Student: The target is immediate early protein ICP-18 from Frog virus 3.

Target sequence: MRMIQAYLCDSVSGEPYTCKGDLCEIPFNRNFTIDLVNLSVSTEFQVKITMTPHHDLGTFVVEPKNVFSIKRAVKGDAAFKVERAAGWLPDTPQVLTLFVYERLNPVEWHSECMYENLETDGGTVIVPGEATGQRFGTATEVPTMFLFKSMFVVKGV

Starting nanobody, numbered sequentially: EVQLLESGGGLVQPGGSLRLSCAASGRTRYSHFMAWFRQAPGKERELVSEIIGVDGTNYADSVKGRFTISRDNSKNTLYLQMNSLKPEDTAVYYCNAKFVGGSNAYDYWGQGTLVTVSS

Predicted structure:
Amino acid sequence: MRMIQAYLCDSVSGEPYTCKGDLCEIPFNRNFTIDLVNLSVSTEFQVKITMTPHHDLGTFVVEPKNVFSIKRAVKGDAAFKVERAAGWLPDTPQVLTLFVYERLNPVEWHSECMYENLETDGGTVIVPGEATGQRFGTATEVPTMFLFKSMFVVKGV
Amino acid sequence: EVQLLESGGGLVQPGGSLRLSCAASGRTRYSHFMAWFRQAPGKERELVSEIIGVDGTNYADSVKGRFTISRDNSKNTLYLQMNSLKPEDTAVYYCNAKFVGGSNAYDYWGQGTLVTVSS
Repeated sequence: MRMIQAYLCDSVSGEPYTCKGDLCEIPFNRNFTIDLVNLSVSTEFQVKITMTPHHDLGTFVVEPKNVFSIKRAVKGDAAFKVERAAGWLPDTPQVLTLFVYERLNPVEWHSECMYENLETDGGTVIVPGEATGQRFGTATEVPTMFLFKSMFVVKGV
Repeated sequence: EVQLLESGGGLVQPGGSLRLSCAASGRTRYSHFMAWFRQAPGKERELVSEIIGVDGTNYADSVKGRFTISRDNSKNTLYLQMNSLKPEDTAVYYCNAKFVGGSNAYDYWGQGTLVTVSS
């Protein structure tokens, strides 16, 4: 069993979609999240996520025994959603590719890796927001070891 | 605010059965970490069983084959079916779940429900 797992989830309920192998069928016009679930008690994982064709969604750090719920790409503020292609164009599945790394020597002061803790000052409370409300911080660079690559083939239904 | 409430504890004879429930209230989403813990008098709190991710389950060795963890996502409720109860199972049982708030998930705990198995 892998100590880090990924799920595509409905944005409202948080319920994971069941995929058949790599194929995940997601209802049209529904926002979804990519939830990274770290089952390890001590290991931080670093996950780079891309979408076809070569769209970098960002690189994310997941704390031990926690979840990182990704609601949007690092660049841009639109939620992830499956929309039907124009009526005369065939639907083309999107491929999400995850590159998973173990972060080495996690005891370096990584308190700033809490992503929400790097919010701008001004009394702003970090809460689940609209699609434009998710904020990302920066993580300290550390040595990493590549573990595996995983994919989701996302098709609308 | 999220609250977890356990129910179903009580007094039962050895060999008996109980079913514990944990209902989540408030603004909750699906949880990728749900668990039952227990604490007997004079002992540290210990993990009894957990559901991780979608369908991963783990059990303490002392309860394997006797206890079954399950959940009903439509009711946001966690269950623990306890069969073949032994005096050693006497404890306060606590529900634990992580719910996403922002990007990360936070731990929530119930108040506990007492299970007494008396010979």

All structures and binding effects here are inferred by computation, not observed.

True or false: the nanobody's p.Gly102Asp mutant would outperform the starting design.

Tutor: True, it is predicted to, and it becomes the current lead. This CDR3 position keeps its backbone hydrogen bond to target Lys71. An acid near a lysine may help electrostatically, though no new contact appears to explain the gain.

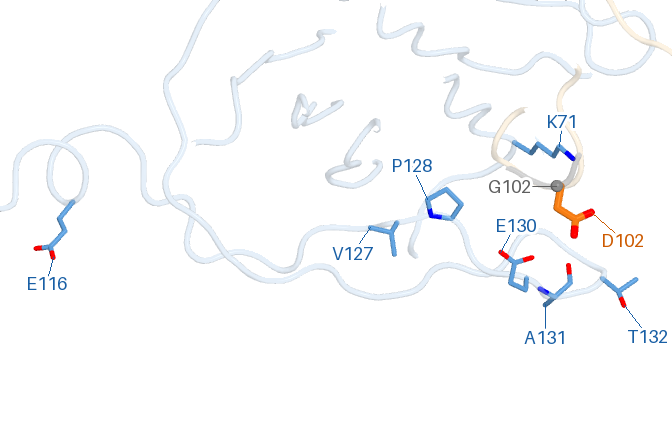
Close-up of p.Gly102Asp near target Lys71 and Glu130, with the old side chain gray, the new one orange and target residues blue. Dashes in these pictures mark polar contacts in a single prediction; the text follows the consensus of the predictions, so the two can differ.

Student: Tell me whether p.Tyr30Asp, p.Ile52Val and p.Asp102Ala together affect binding.

Tutor: They seem to: predicted binding weakens sharply, with no reliable pose. In the current lead, Tyr30 in CDR1 lies against target Gly14, Glu15 and Pro16, and Ile52 in CDR2 against target Leu39. Shrinking both may cost packing, but the acid at 102 goes too, so the blame cannot be divided.

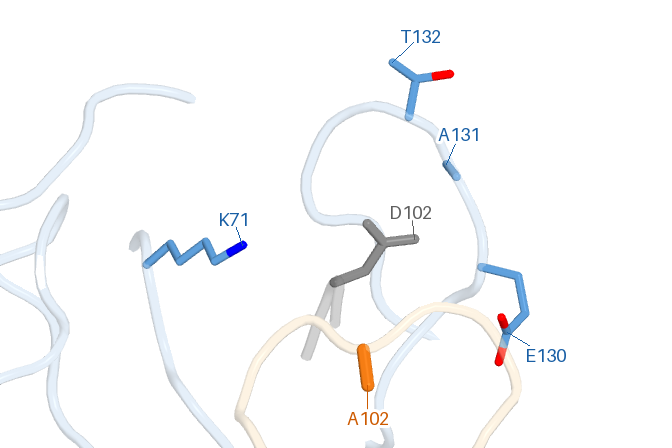
p.Asp102Ala laid onto the earlier pose, near target Lys71 and Glu130.

Student: Say whether p.Gly53Phe with p.Lys98Trp raises binding.

Tutor: It doesn't; it lowers predicted binding greatly, and the placement is uncertain. Gly53 in CDR2 only grazes target Gln5, Tyr7 and Leu39, while Lys98 in CDR3 hydrogen-bonds to the backbone of target Lys65. The rings may not fit, and tryptophan may be unable to replace that bond.

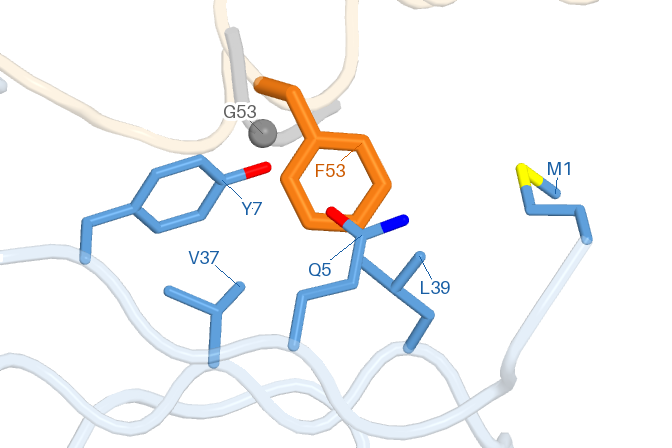
p.Gly53Phe laid onto the earlier pose, near target Gln5, Tyr7 and Leu39.

Student: Does p.His32Phe with p.Phe33Leu represent an improvement?

Tutor: Yes, a predicted improvement, and the new current lead. In CDR1, Phe32 gives up histidine's hydrogen bond to target Asp35 but extends its packing beyond target Tyr7, Val37 and Val67 to Cys9, Pro16 and Asp35. Leu33 keeps only target Asn66 and Val67, releasing Val37, Leu39 and Lys65. Elsewhere, Ile52 reaches target Met1, and Ala105 bonds backbone to backbone with target Val67. Better coverage of a largely nonpolar patch is plausible, but neither mutation is isolated.

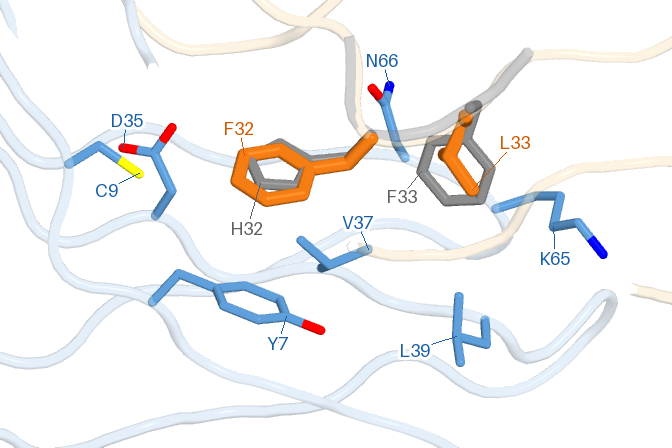
p.His32Phe and p.Phe33Leu among target Tyr7, Asp35, Val37 and Asn66.

Student: Could you estimate whether p.Asp102Glu with p.Ser103Gln strengthens, weakens or preserves binding?

Tutor: Weakens it greatly, by this estimate. Ser103 rests on target Phe68, pairs with the backbone of Ser69 and hydrogen-bonds to Gln134; glutamine merely brushes target Gln134 and Arg135. Glu102 loses the bond to target Lys71, and Ala105 its bonds to target Asn66 and Val67. Longer side chains may pry CDR3 off this strand.

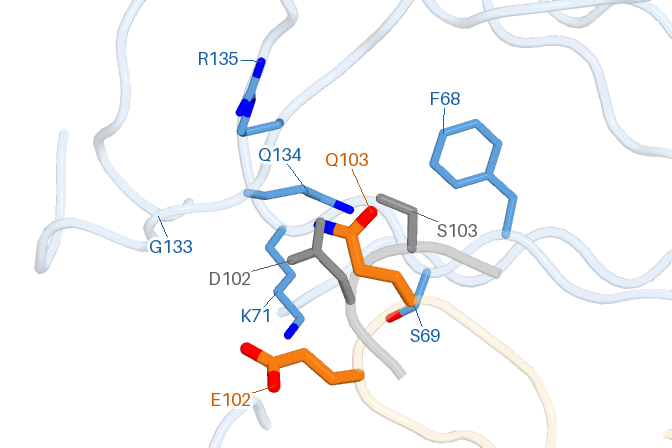
p.Ser103Gln and p.Asp102Glu near target Phe68, Ser69, Lys71 and Gln134.

Student: Is the mutant with p.Arg29Pro, p.Phe32Trp and p.Gly53Leu a poorer binder than the current lead?

Tutor: Yes, far poorer in the prediction, with no dependable pose. Arg29 in CDR1 hydrogen-bonds to the backbone of target Ser11 and Val12, which proline's side chain cannot do. Added bulk at 32 and 53 could also crowd the area around target Tyr7.

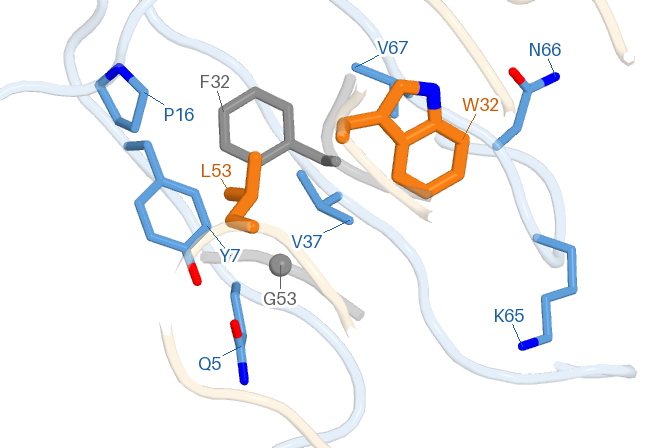
p.Phe32Trp and p.Gly53Leu near target Gln5, Tyr7, Pro16 and Val37.

Student: True or false: p.Arg29Phe with p.Glu50Asp would outperform the current lead.

Tutor: False, it is expected to underperform badly, and its pose is unresolved. Phenylalanine cannot supply Arg29's side-chain hydrogen bonds. Glu50 in CDR2 forms a salt bridge with target Lys65, and aspartate may be too short to reach. Either could matter.

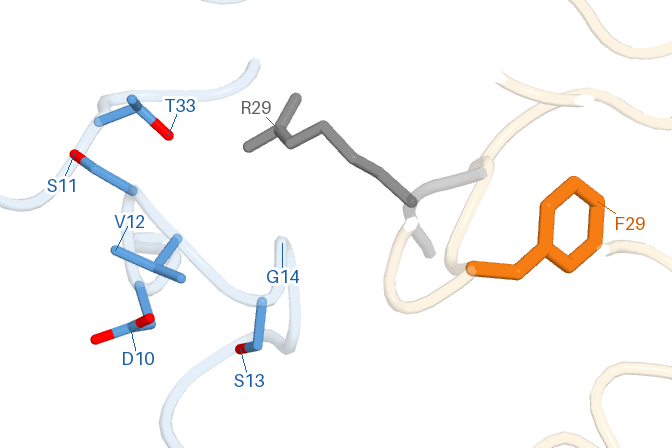
p.Arg29Phe near target Ser11, Val12 and Ser13.

Student: Tell me whether p.Phe32Tyr, p.Leu33Phe and p.Val100Ile together affect binding.

Tutor: They seem to: predicted binding improves, making this the current lead. Tyr32 keeps most of phenylalanine's packing, apart from target Cys9, and hydrogen-bonds to target Asp35, so it suits a nonpolar patch with an acidic edge. Phe33 regains target Val37, Leu39 and Lys65 while leaving Val67. Ile100 in CDR3 covers target Val67 and Ser69, as valine did. Asn104 gains a bond to the backbone of target Val67 as Ala105 loses one, and the contacts with target Val12 and Met1 go. The credit belongs to the set.

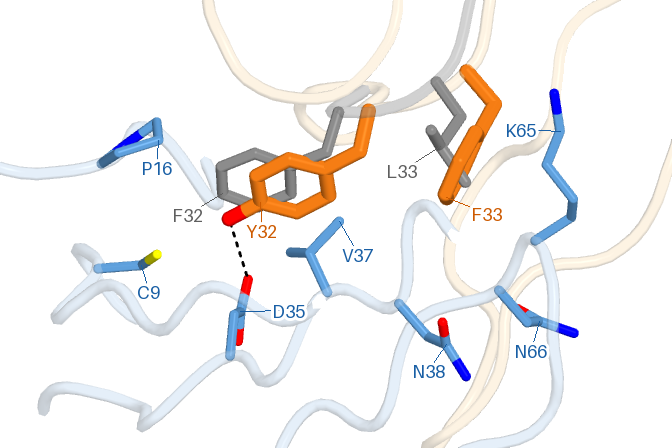
p.Phe32Tyr and p.Leu33Phe among target Pro16, Asp35, Val37 and Lys65.

Student: Say whether p.Tyr32Pro with p.Asp102Leu raises binding.

Tutor: It doesn't; modelled binding falls steeply. Of Tyr32's partners, proline keeps only target Val37. In the current lead, Asp102 has both a backbone bond and a salt bridge to target Lys71 and rests against Gln134, whereas leucine hardly reaches the target. The nanobody shifts, drawing Tyr30 off target Gly14 and Glu15, probably because anchors in both loops are weakened.

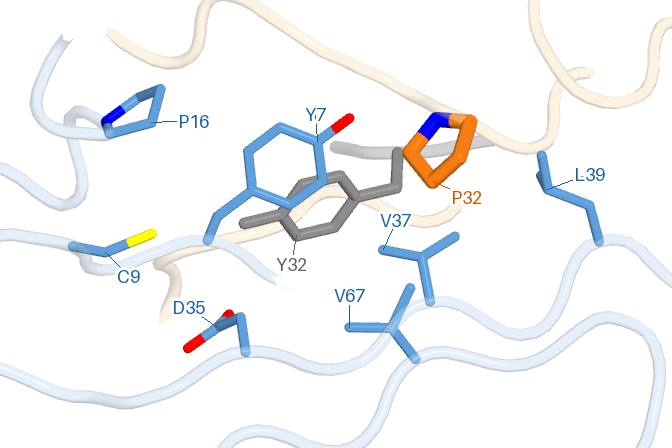
p.Tyr32Pro near target Tyr7, Pro16, Asp35 and Val37.

Student: Does p.Phe33Leu with p.Ile100Val represent an improvement?

Tutor: No, a large predicted regression, without a trustworthy pose. Both side chains shrink where they meet the target's strands. Yet this mutant differs from the previous lead only in having tyrosine for phenylalanine at 32, which suggests that these positions depend on each other.

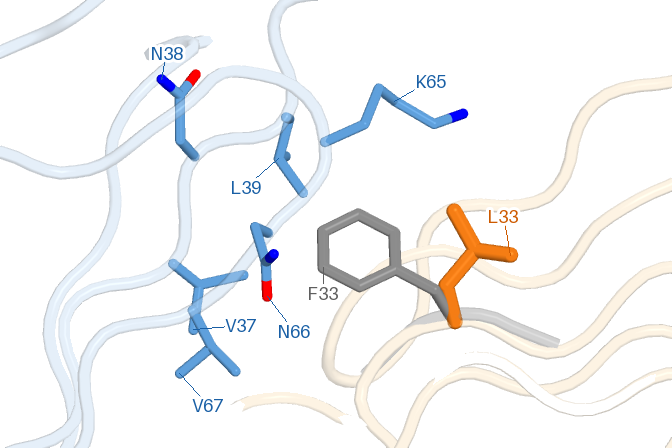
p.Phe33Leu laid onto the earlier pose, near target Val37, Leu39 and Lys65.

Student: What is your best estimate for p.Phe33Leu alone: does it strengthen, weaken or preserve binding?

Tutor: Weakens it greatly, by this estimate, again with no settled pose. So this mutation suffices for the loss even with Ile100 retained. When Tyr32 is its neighbor, position 33 apparently needs the ring's reach across target Val37, Leu39, Lys65 and Asn66.

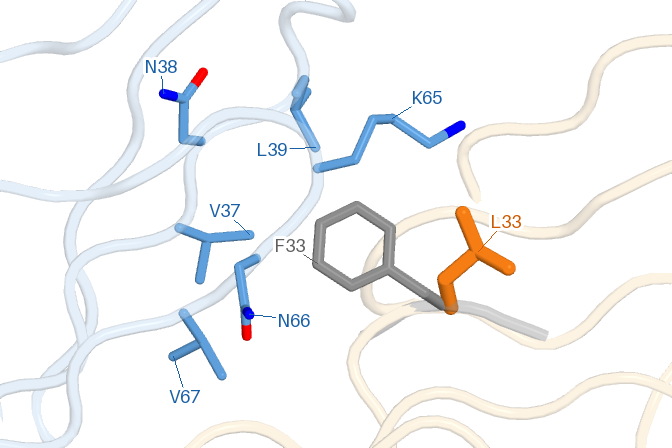
p.Phe33Leu alone, laid onto the earlier pose beside target Val37, Leu39 and Asn66.

Student: Is the mutant with p.Tyr32Phe, p.Phe33Leu and p.Ile52Leu a poorer binder than the current lead?

Tutor: No, it is predicted to be about equivalent, so the current lead stays. Phe32 trades the hydrogen bond to target Asp35 for packing that includes Cys9. Leu33 touches target Lys65 and Asn66, and Leu52 still meets target Leu39. Arg29 regains target Val12, and Ala105 replaces Asn104 in bonding to target Val67. Leucine at 33 again seems tolerated beside Phe32, though the contacts don't show why.

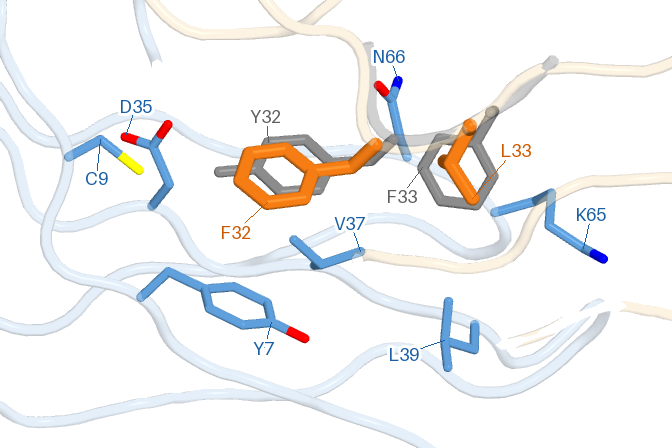
p.Tyr32Phe and p.Phe33Leu among target Cys9, Asp35, Lys65 and Asn66.

Student: True or false: p.Tyr30Asp with p.Asn104Thr would outperform the current lead.

Tutor: False, it would underperform by far, according to the prediction. Asp30 loses tyrosine's packing and backbone bond along target Ser13 to Pro16, and sits near target Glu15, where like charges probably repel. Thr104 loses the bond to target Val67, and Tyr32 slips off target Pro16. A new salt bridge from Arg29 to target Asp35 does not appear to compensate.

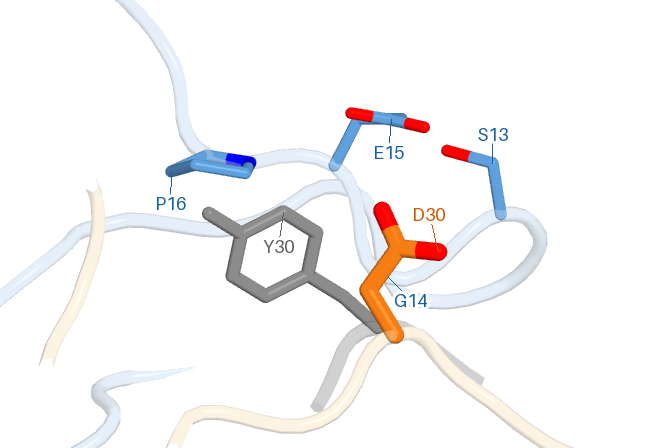
p.Tyr30Asp beside target Ser13, Gly14, Glu15 and Pro16.

Student: Tell me whether p.Ala105Ser affects binding.

Tutor: It seems to: predicted binding weakens greatly. Serine keeps this CDR3 position's backbone bond to target Asn66 and adds another hydrogen bond to it, but neighboring Asn104 loses its bond to target Val67. The hydroxyl may disturb the loop's fit, though the contacts hardly explain so large a drop.

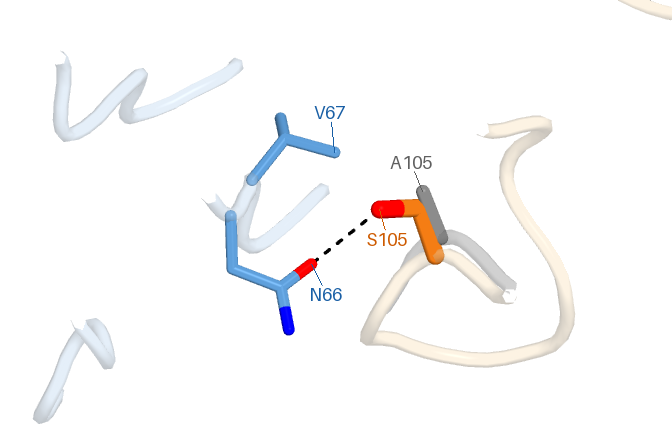
p.Ala105Ser beside target Asn66 and Val67.

Student: Say whether p.Tyr32Arg, p.Ser103Asp and p.Asn104Ser together raise binding.

Tutor: They don't; computed binding is far lower, with no credible pose. Arginine might pair with target Asp35, but it puts a charge where a ring covered nonpolar residues. The other mutations alter residues that hold CDR3 along target Val67 to Ser69, so the cause remains open.

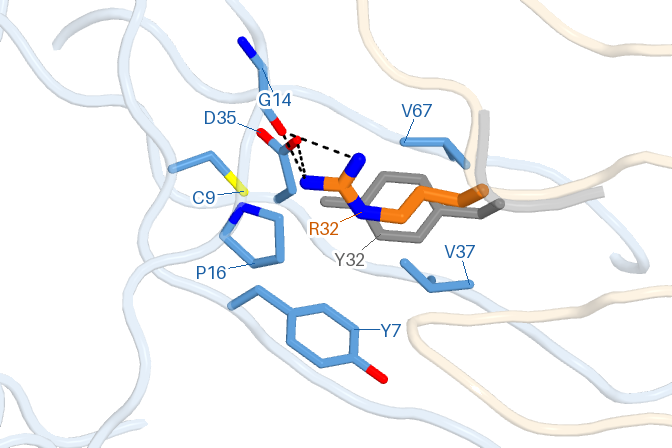
p.Tyr32Arg near target Tyr7, Asp35, Val37 and Val67.

Student: Does p.Arg29Thr with p.Ile100Tyr represent an improvement?

Tutor: No, a large predicted regression. In the current lead, Arg29 lies near the like charge of target Lys71; threonine removes that but makes no stable contact. Tyr100 keeps target Val67 and loses Ser69. The pose moves, separating Tyr30 from target Gly14 and Glu15, and Ile52 from target Leu39. The ring at 100 may be too bulky, but it is not tested alone.

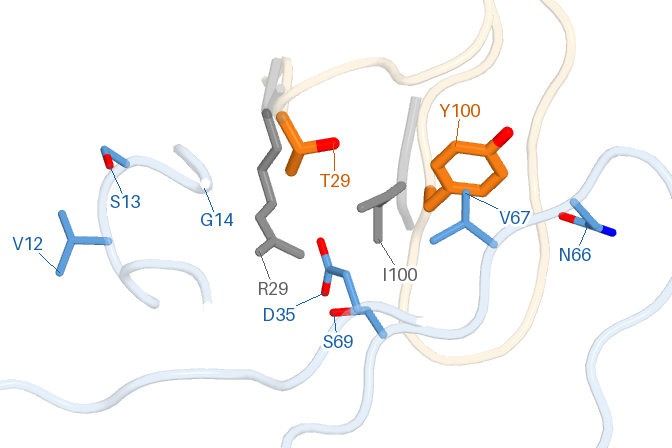
p.Arg29Thr and p.Ile100Tyr near target Ser13, Val67 and Ser69.

Student: Could you estimate whether p.Phe33Val strengthens, weakens or preserves binding?

Tutor: Weakens it greatly, by this estimate, leaving the placement in doubt. Valine is shorter still than leucine and probably cannot span target Val37, Leu39, Lys65 and Asn66. Beside Tyr32, being nonpolar seems insufficient.

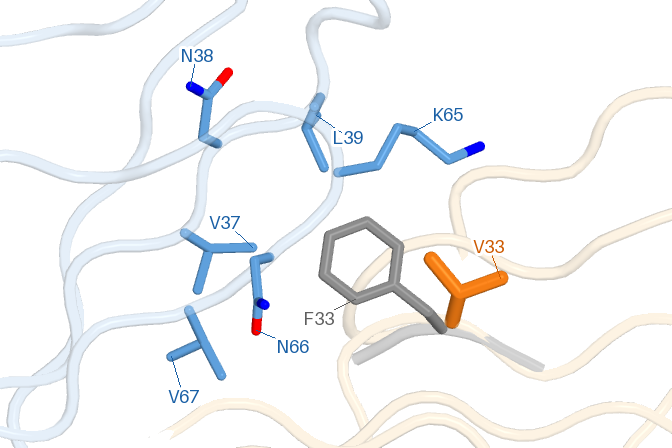
p.Phe33Val laid onto the earlier pose, near target Val37, Leu39 and Lys65.

Student: Is the mutant with p.Tyr30Gln, p.Tyr32Trp and p.Asn104Asp a poorer binder than the current lead?

Tutor: Yes, it is predicted to be far poorer. Trp32 retains most of tyrosine's contacts, including the bond to target Asp35, but Gln30 keeps only target Pro16. Asp104, lacking asparagine's side-chain donor, exchanges the bond to target Val67 for contact with Pro128. Lys98 and Ala105 also lose their bonds to target Lys65 and Asn66, suggesting that CDR3 loosens.

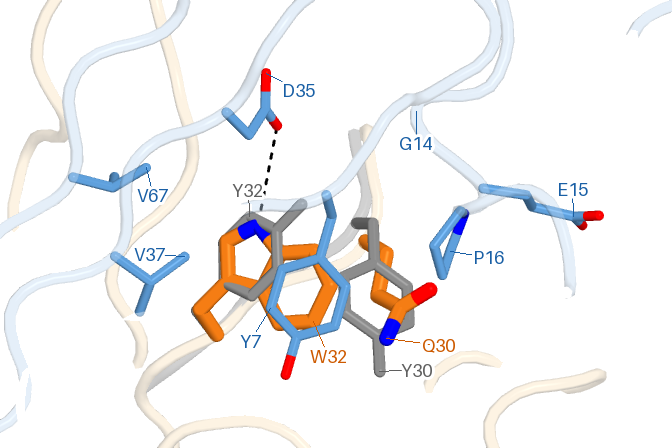
p.Tyr32Trp and p.Tyr30Gln near target Glu15, Pro16, Asp35 and Val37.

Student: Which design is best overall?

Tutor: The current lead, which differs from the start by p.His32Tyr, p.Val100Ile and p.Gly102Asp. It is predicted to bind far better than the start, with a confidently modelled interface.

Final sequence: EVQLLESGGGLVQPGGSLRLSCAASGRTRYSYFMAWFRQAPGKERELVSEIIGVDGTNYADSVKGRFTISRDNSKNTLYLQMNSLKPEDTAVYYCNAKFIGDSNAYDYWGQGTLVTVSS

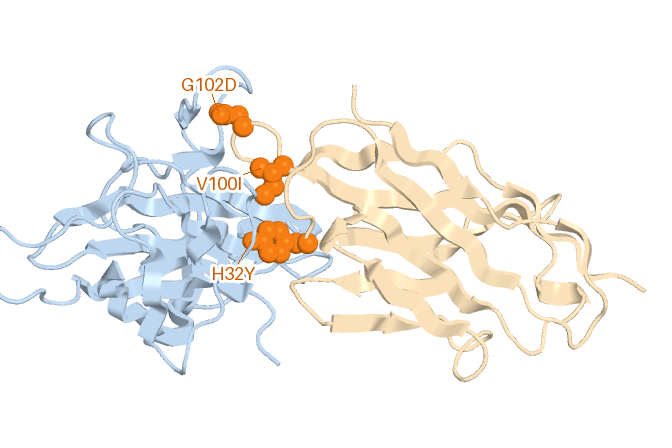
The whole final complex, with the target pale blue, the nanobody pale orange and side chains that differ from the start as orange spheres.

Student: What does this target want from a binder?

Tutor: The predictions favor rings in CDR1: Tyr30 along target Ser13 to Pro16, Tyr32 on the patch around target Tyr7, Val37 and Val67 with its hydroxyl toward Asp35, and Phe33 reaching target Leu39 and Lys65. Phe32 with Leu33 and Leu52 is a comparable alternative. In CDR2, the favored designs keep Glu50 opposite target Lys65 and an aliphatic residue at 52 against target Leu39.

CDR3 appears to need a close fit along target Lys65 to Lys71, with Lys98 bonding to the backbone, isoleucine or valine at 100, aspartate at 102, and compact Ser103, Asn104 and Ala105.

The clearest things to avoid are a smaller residue at 33 beside Tyr32, and serine at 105. Evidence from combined mutations also argues against an acid at 30, replacing Arg29, bulk at 53 or 100, proline or arginine at 32, and longer side chains at 102 and 103.